# Two Helices on a Greasy, Alanine-Rich Surface

A single glutamate stands out on this surface. It is the only acidic residue in a site otherwise made of alanines, leucines, aromatic rings and a few arginines, so it offers a binder a rare anchor for positive charge. The target is a bacterial DUF4383 domain-containing protein, and the binder is a minibinder of 91 residues whose two helices lie against it.

Target sequence: MTSSKTFALVGGAAMLGMGIASFVPQLSVAPRKAGLPRLDIETSYGKFLGVFPLNVFNKVALTVFGAAGIAVSQLESERPAMLYARAVAFAMGPLAVLGAIPRTRTLFGKWPLFGAEVVAHGAFAAAGAVTGFRGNGVRQRARR

Starting design: DERRKYEEKEDEVVEDLDDETMEERDELMEELRKALKKFKKSDDDDDDDRDKLIKKIQKNFFKLLVIEFKVLVILIIIFLKFKKEKKKEKS

Backbone model:
Amino acid sequence: MTSSKTFALVGGAAMLGMGIASFVPQLSVAPRKAGLPRLDIETSYGKFLGVFPLNVFNKVALTVFGAAGIAVSQLESERPAMLYARAVAFAMGPLAVLGAIPRTRTLFGKWPLFGAEVVAHGAFAAAGAVTGFRGNGVRQRARR
Amino acid sequence: DERRKYEEKEDEVVEDLDDETMEERDELMEELRKALKKFKKSDDDDDDDRDKLIKKIQKNFFKLLVIEFKVLVILIIIFLKFKKEKKKEKS
Repeated sequence: MTSSKTFALVGGAAMLGMGIASFVPQLSVAPRKAGLPRLDIETSYGKFLGVFPLNVFNKVALTVFGAAGIAVSQLESERPAMLYARAVAFAMGPLAVLGAIPRTRTLFGKWPLFGAEVVAHGAFAAAGAVTGFRGNGVRQRARR
Repeated sequence: DERRKYEEKEDEVVEDLDDETMEERDELMEELRKALKKFKKSDDDDDDDRDKLIKKIQKNFFKLLVIEFKVLVILIIIFLKFKKEKKKEKS
């Protein structure tokens, strides 16, 4: 299994598992108890496992990123997994940057990007960038 | 041989997606780089100018996020297409 497919499978499974589990209300601390800031959209909003501030946008995104990762890991070619890893890098890198900036940590007041989300987005973005661009694509093109 | 056949089909289907997406990303990343440099160089004594830059940065990041979400959905669709194709060939 290539490094891109491994990232897609492992990262995808982690994100899908978290995405599905995050909809179980017993696993989240209520936003007022957790001291979370107010948002314009507080649907399903809470601090998952007492760590991750998530609302419905985070939870849907986790599920979609998770499903896509598992899906591309099952294809025969490595290119779909490379595209997935690149998409993770280009999506989660900006999200980590926005979360680290005080004025943008709740994108348009709707999306919690702060706290542990900065670290999670940054880690996944770094892994996606490494696996998506590490020269696997260059070596594959050179062999064509 | 059967694996190579599907590898080639999968590569063909994603080729246009890869090229088109990279062009859109490159345009947005250049705009973001310029906006972030302006923000880094801006003085703190003009909060209105910094607010405009932050909103521009957020808008461009949101556009990039929409692009990536489309890629993810398309990749899921491609997976489902080839899963069905493999199932038909087995029957």

The glutamate is the target's Glu76. In the starting design, Arg3 and Lys86 of the binder both form salt bridges with it. Further along, helix 1 follows the target's Arg79, Leu83 and Phe90, while helix 2 covers the alanines and reaches Phe108.

The structures and the changes in binding described here are all a computer's predictions; nothing was measured. Each mutant is compared with the incumbent, the best design so far, and replaces it only if predicted to bind better.

## Helix 2, from its far end to its middle

The first mutant carries the substitution lysine 86 to asparagine. Lys86 sits near the end of helix 2, and its one contact is the salt bridge with the target's Glu76. The mutant comes out behind in the prediction. Asn86 has no steady contact with the target, probably because it is shorter than lysine and has no charge to offer the glutamate.

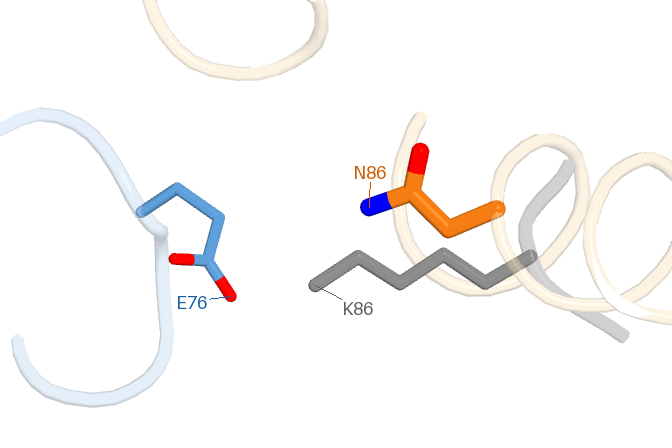
Lysine 86 to asparagine beside the target's Glu76, with the old side chain in gray, the new one in orange and the target's residue in blue. Each close-up shows one of several predicted models, with close polar atoms joined by dashes; a bond that most other predictions lack is treated as absent in the text.

Next comes leucine 65 to phenylalanine, in the middle of helix 2, where Leu65 rests against the target's Ala91 and Leu95. This mutant is predicted to bind better and becomes the incumbent. Phe65 keeps both contacts and adds the target's own Phe65 and Trp111. A few contacts elsewhere are lost, including a salt bridge from Asp18 to the target's Arg86. The likely gain is the larger, aromatic side chain, which covers more of this nonpolar patch.

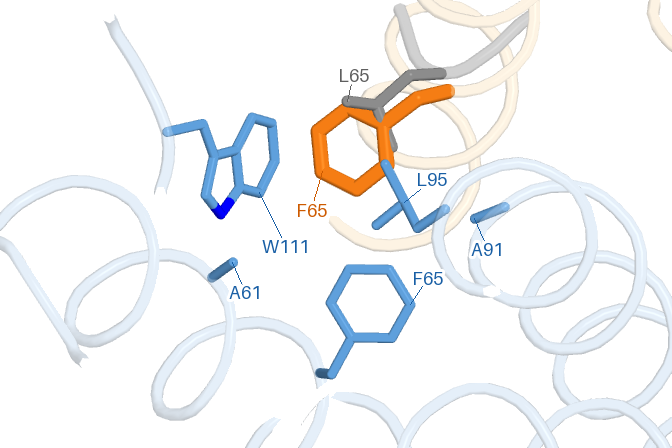
Leucine 65 to phenylalanine, among the target's Ala61, Phe65, Ala91, Leu95 and Trp111.

## Helix 1 at Glu76, helix 2 over the alanines

On helix 1, the substitution is glutamate 10 to glutamine. Glu10 lies against the target's Leu75, Glu76 and Ser77, and its side chain hydrogen-bonds to the backbone of the last two. The mutant is predicted to bind about as well as the incumbent, which stays. Gln10 keeps the backbone hydrogen bonds and adds one to Glu76 itself. Hydrogen bonding, which both side chains can do, seems to matter more here than the charge.

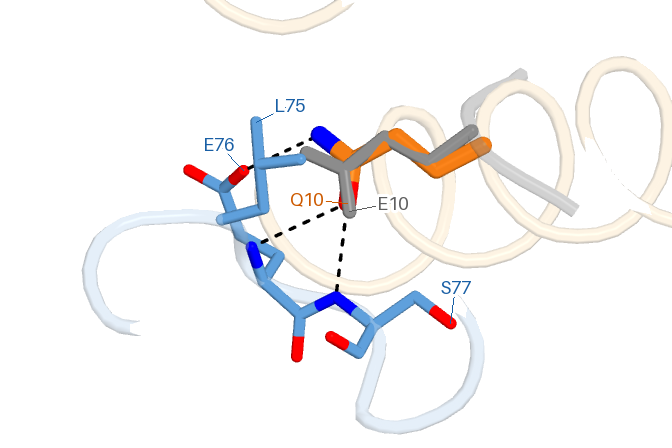
Glutamate 10 to glutamine, near the target's Leu75, Glu76 and Ser77.

The next mutant has leucine 72 to proline on helix 2. Leu72 nestles against the target's Phe65, Ala68 and Tyr84. No clear change in affinity is expected, and the incumbent is kept. Pro72 touches Val64 and Phe65 of the target but loses Ala68 and Tyr84, while the binder's Phe69 and Val71 pick up contacts nearby. Proline usually disturbs a helix, so a neutral result is surprising, and the contacts do not fully explain it.

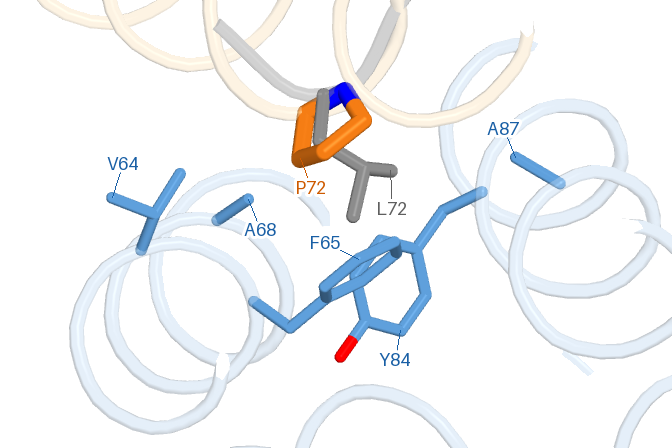
Leucine 72 to proline, near the target's Val64, Phe65, Ala68, Tyr84 and Ala87.

One turn further on, isoleucine 76 to phenylalanine is tried. Ile76 sits over the target's Ala67 and Ala68. Mutant and incumbent come out level in the prediction, so nothing is carried forward. Phe76 covers Ala67 and Ala71 instead, and several neighboring contacts disappear, among them Val14 with the target's Pro80. One nonpolar side chain has probably done the work of another, with the extra bulk bringing no net benefit.

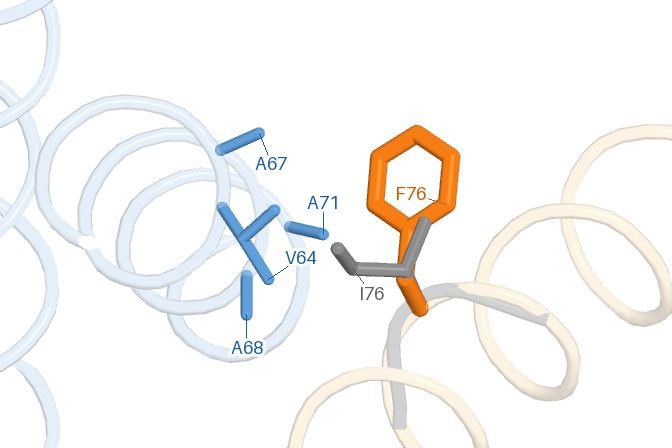
Isoleucine 76 to phenylalanine, over the target's Val64, Ala67, Ala68 and Ala71.

Back at the start of helix 1, the substitution is arginine 3 to glutamine. Arg3 both touches the target's Glu76 and forms a salt bridge with it. Affinity is expected to stay about where it was, and so does the incumbent. Gln3 still touches Glu76, but the salt bridge is gone. Perhaps the loss is tolerated because Lys86 still supplies a positive charge to the same glutamate.

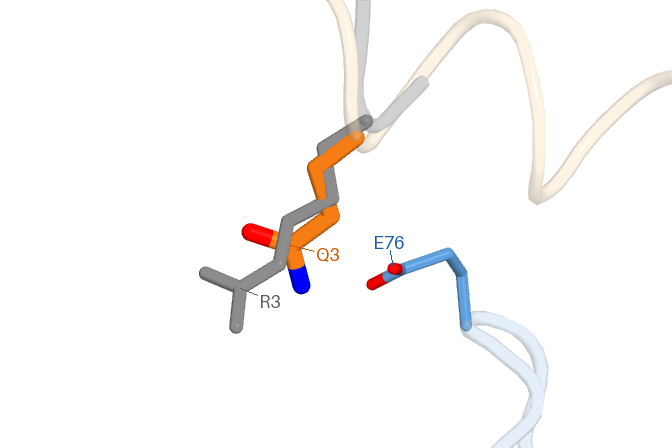
Arginine 3 to glutamine, beside the target's Glu76.

## Around Phe90 and Pro94

Further along helix 1, arginine 25 to aspartate replaces a long side chain that lies against the target's Phe90. The substitution is expected to reduce affinity greatly, and it is dropped. The model cannot place this mutant on the target with any confidence, so its new contacts cannot be read. A plausible reason is that aspartate is too short to cover the ring as arginine does.

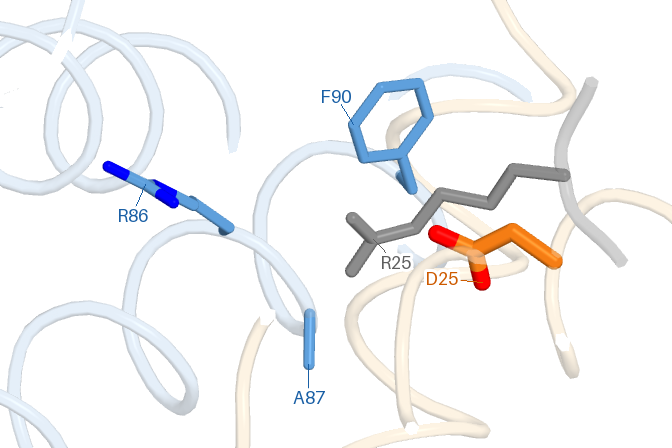
Arginine 25 to aspartate, with the mutant laid onto the earlier design's pose, near the target's Arg86, Ala87 and Phe90.

Helix 2 approaches the same ring through Leu64, and here the substitution is leucine 64 to arginine. The mutant is predicted to bind far worse, and the incumbent remains. Again there is no reliable placement from which to read contacts. The likely problem is a charge forced into a nonpolar part of the interface.

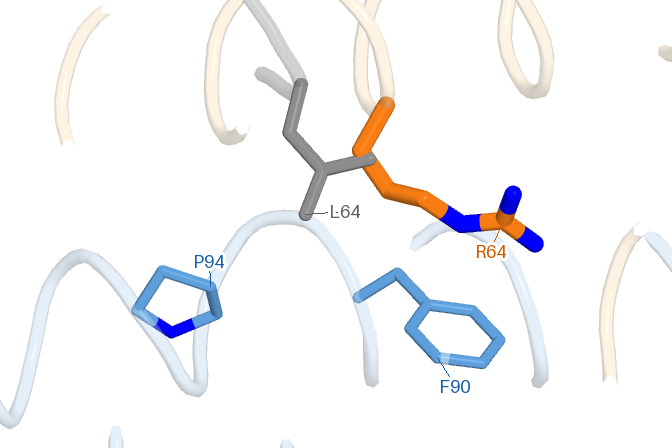
Leucine 64 to arginine, near the target's Phe90 and Pro94.

Close by on helix 2, the next mutant carries phenylalanine 61 to serine. Phe61 covers the target's Pro94, Val97 and Leu98. In the prediction the mutant comes out ahead, and it becomes the new incumbent. Ser61 itself touches only Leu98, but helix 1 gains contacts: Met29 with the target's Phe90, Leu32 with Pro94 and Phe39 with Ile101. The smaller side chain may make room for helix 1 to settle closer.

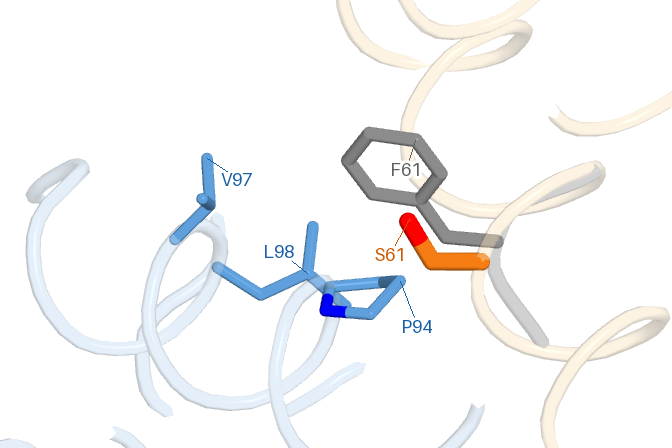
Phenylalanine 61 to serine, near the target's Pro94, Val97 and Leu98.

The same position is then changed from serine 61 to tyrosine, starting from a serine whose only contact is the target's Leu98. This mutant is predicted to bind worse, so Ser61 stays. Tyr61 recovers Pro94 and keeps Leu98, yet Met29 and Leu32 of helix 1 lose their contacts with Phe90 and Pro94. This fits the same inference about size: a bulky ring here seems to cost helix 1 its place.

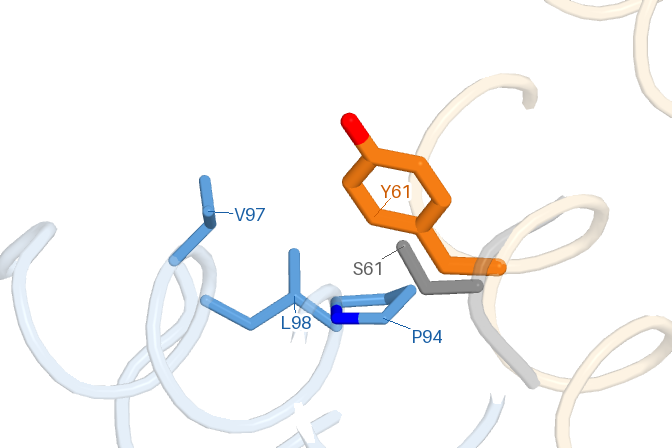
Serine 61 to tyrosine, near the target's Pro94, Val97 and Leu98.

## From Glu76 across to Phe108

Attention returns to helix 1 with glutamate 7 to arginine. Glu7 rests against the target's Glu76 and Ser77. The prediction shows no meaningful difference, and the incumbent is unchanged. Arg7 touches the same two residues. Reversing the charge beside an acidic residue might have been expected to help, but the contacts show no new salt bridge, which may be why it does not.

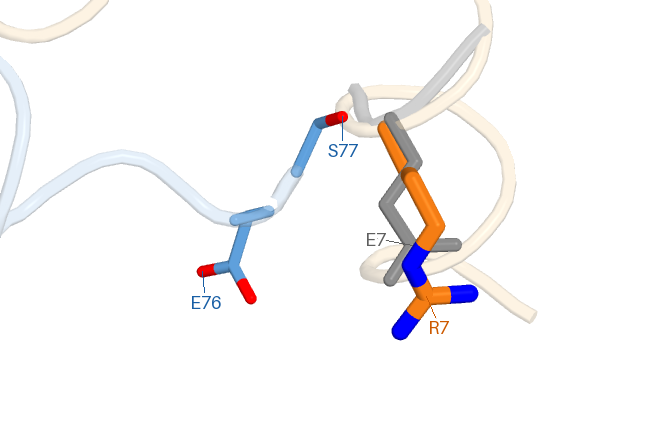
Glutamate 7 to arginine, near the target's Glu76 and Ser77.

The next mutant combines three substitutions on helix 2: lysine 55 to aspartate, leucine 64 to isoleucine and leucine 72 to alanine. Lys55 has no steady contact, Leu64 only grazes the target's Phe90 and Pro94, and Leu72 lies against Phe65, Ala68, Tyr84 and Ala87. Together they are expected to enhance affinity, and all three are carried forward. Asp55 comes within marginal reach of the target's Phe108, Ile64 sits firmly against Phe90, and Ala72 keeps only Phe65. Elsewhere, Ile54 gains Thr104, Lys59 gains Phe108 and the binder's Phe65 gains Ala61. A slightly different fit of helix 2 may be responsible, but no mutant separates the three, so none can be credited alone.

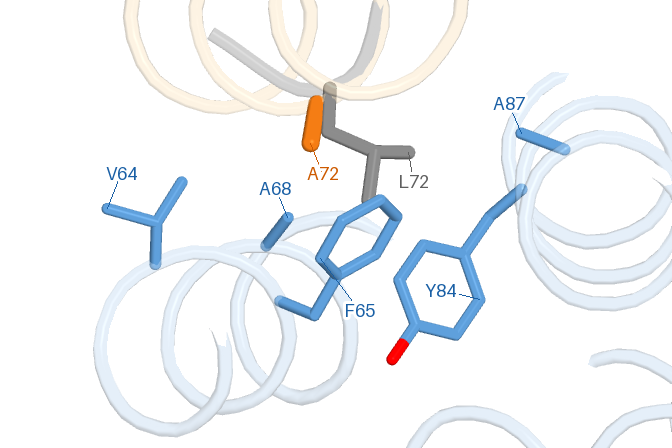
Leucine 72 to alanine, one of the three substitutions, near the target's Val64, Phe65, Ala68, Tyr84 and Ala87.

## The end of helix 2 and the length of helix 1

Toward the end of helix 2, the substitution is isoleucine 78 to tyrosine. Ile78 makes only a faint contact with the target's Leu75. The mutant comes out behind in the prediction and is set aside. Tyr78 has no steady contact, and on helix 1 Glu10 loses Ser77 and Asp18 loses Leu83, although Met29 gains Pro94. Tyrosine's greater bulk may be hard to accommodate here.

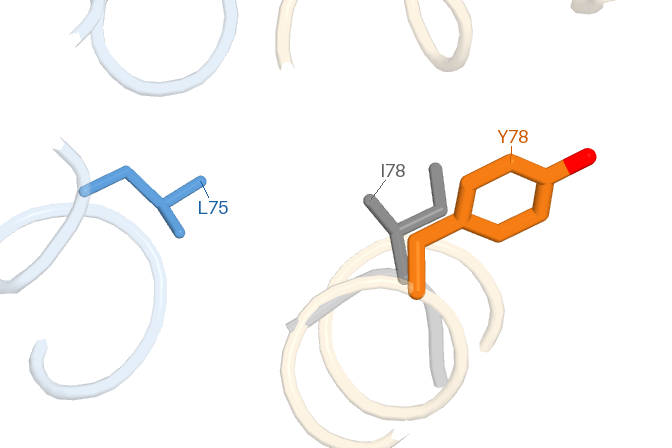
Isoleucine 78 to tyrosine, near the target's Leu75.

Its neighbor is altered next, phenylalanine 79 to leucine. Phe79 covers the target's Ala71, Gln74 and Leu75. Predicted binding is essentially unchanged, and Phe79 is retained. Leu79 still meets Ala71 and Leu75 but not Gln74. Either nonpolar side chain appears to suffice.

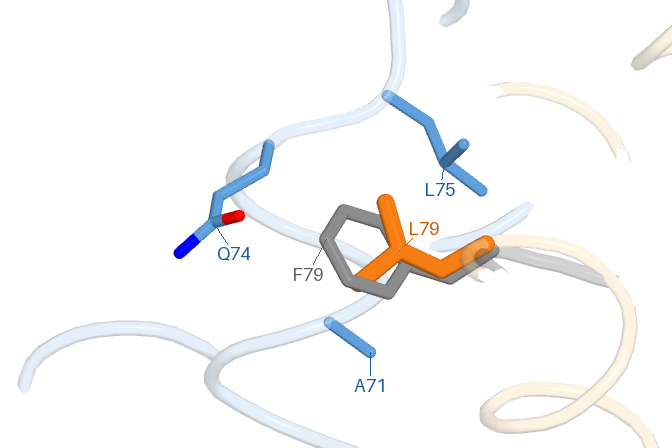
Phenylalanine 79 to leucine, near the target's Ala71, Gln74 and Leu75.

On helix 1, aspartate 26 to tyrosine changes a residue with no steady contact. The mutant is predicted to match the incumbent, which stays in place. Tyr26 does reach the target's Phe90, so the contacts alone would suggest a gain; they do not explain why none appears.

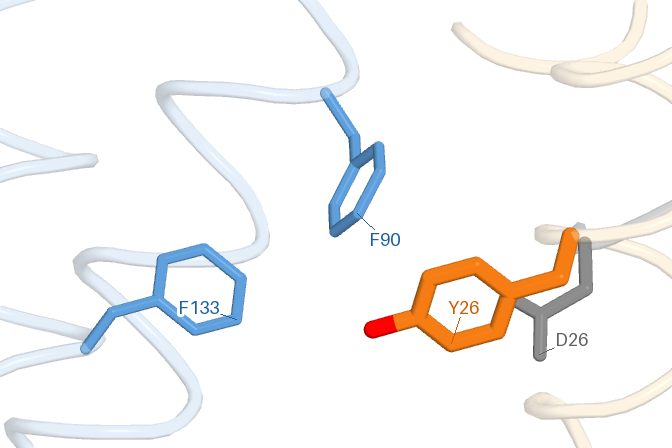
Aspartate 26 to tyrosine, near the target's Phe90 and Phe133.

Near the start of the same helix, arginine 4 to glutamate reverses a charge that touches nothing on the target. No shift in affinity is expected, and the incumbent holds. Glu4 is equally free of contacts, which probably explains the result.

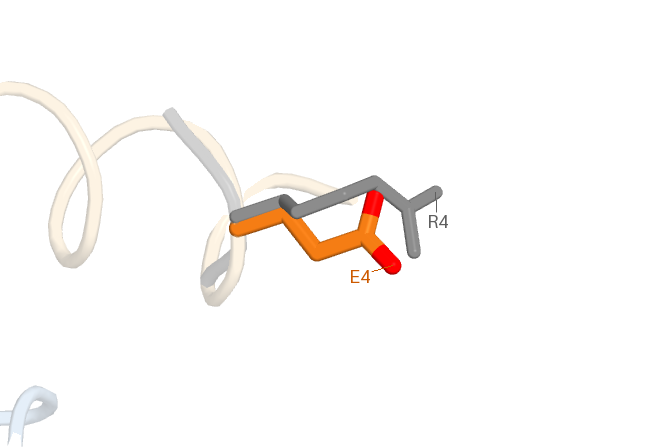
Arginine 4 to glutamate, with no target residue close enough to be drawn.

On helix 2, the substitution is leucine 75 to methionine. The binder's Leu75 sits against the target's Val72 and Tyr84. The two designs are predicted to bind equally well, so leucine remains. Met75 adds the target's Leu83, but Leu17 and Val71 of the binder lose that same residue. The trade between similar nonpolar contacts plausibly cancels out.

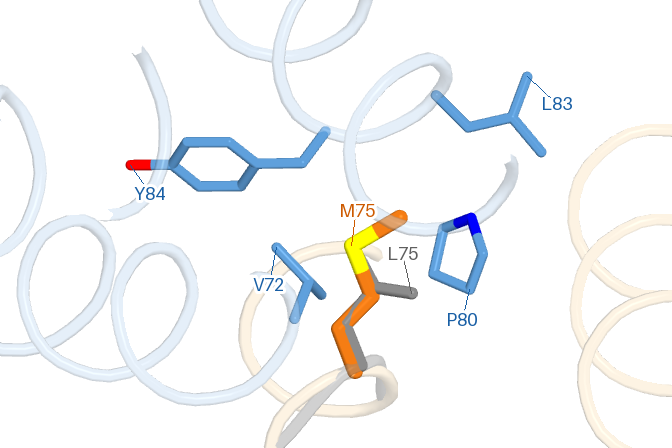
Leucine 75 to methionine, near the target's Val72, Pro80, Leu83 and Tyr84.

Helix 1 also carries glutamate 15 to aspartate, where Glu15 forms a salt bridge with the target's Arg79. Predicted affinity does not move, and the incumbent is kept. Asp15 makes the same salt bridge, so the shorter acid seems to serve as well.

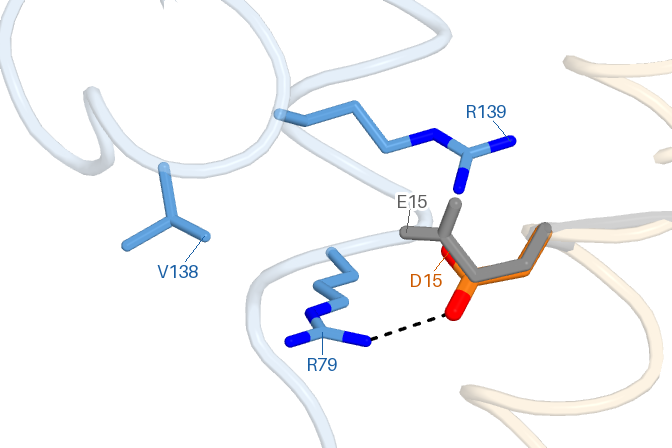
Glutamate 15 to aspartate, near the target's Arg79, Val138 and Arg139.

## The complete interface

The best design differs from the start by five substitutions, all on helix 2: lysine 55 to aspartate, phenylalanine 61 to serine, leucine 64 to isoleucine, leucine 65 to phenylalanine and leucine 72 to alanine. It is predicted to bind far better than the starting design.

Final design: DERRKYEEKEDEVVEDLDDETMEERDELMEELRKALKKFKKSDDDDDDDRDKLIDKIQKNSFKIFVIEFKVAVILIIIFLKFKKEKKKEKS

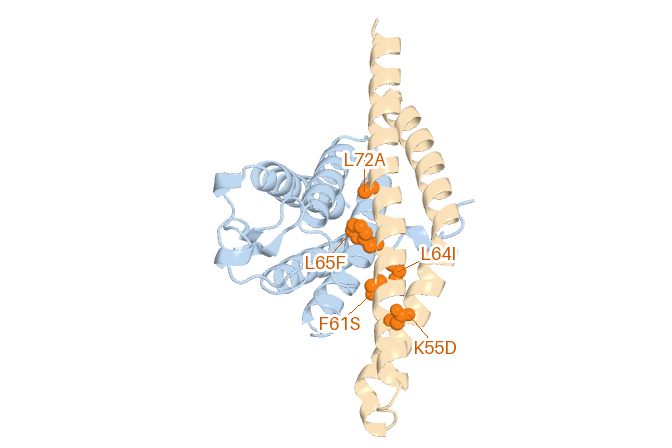
The whole final complex, target pale blue and binder pale orange, with the side chains that differ from the starting design as orange spheres.

## What this target wants from a binder

The predictions favor a positive charge at position 86 to meet the target's Glu76. Position 3 is more forgiving, and position 7 accepts either charge. Position 10 wants a side chain that can hydrogen-bond to the backbone of Glu76 and Ser77, and position 15 an acid for Arg79.

In the middle of helix 2, position 65 favors a phenylalanine that reaches the target's Phe65 and Trp111. Position 61 favors a small residue: serine comes out ahead of both phenylalanine and tyrosine, apparently because helix 1 can then use Phe90 and Pro94. Positions 75, 76 and 79 appear to need nonpolar side chains, with little preference among those tried. Isoleucine 64, alanine 72 and aspartate 55 are favored only as a group.

The substitutions to avoid are aspartate at 25, where arginine covers Phe90, arginine at 64 and tyrosine at 78. More contact is not always better: Ser61 touches less than the phenylalanine it replaces, yet the whole interface is predicted to improve.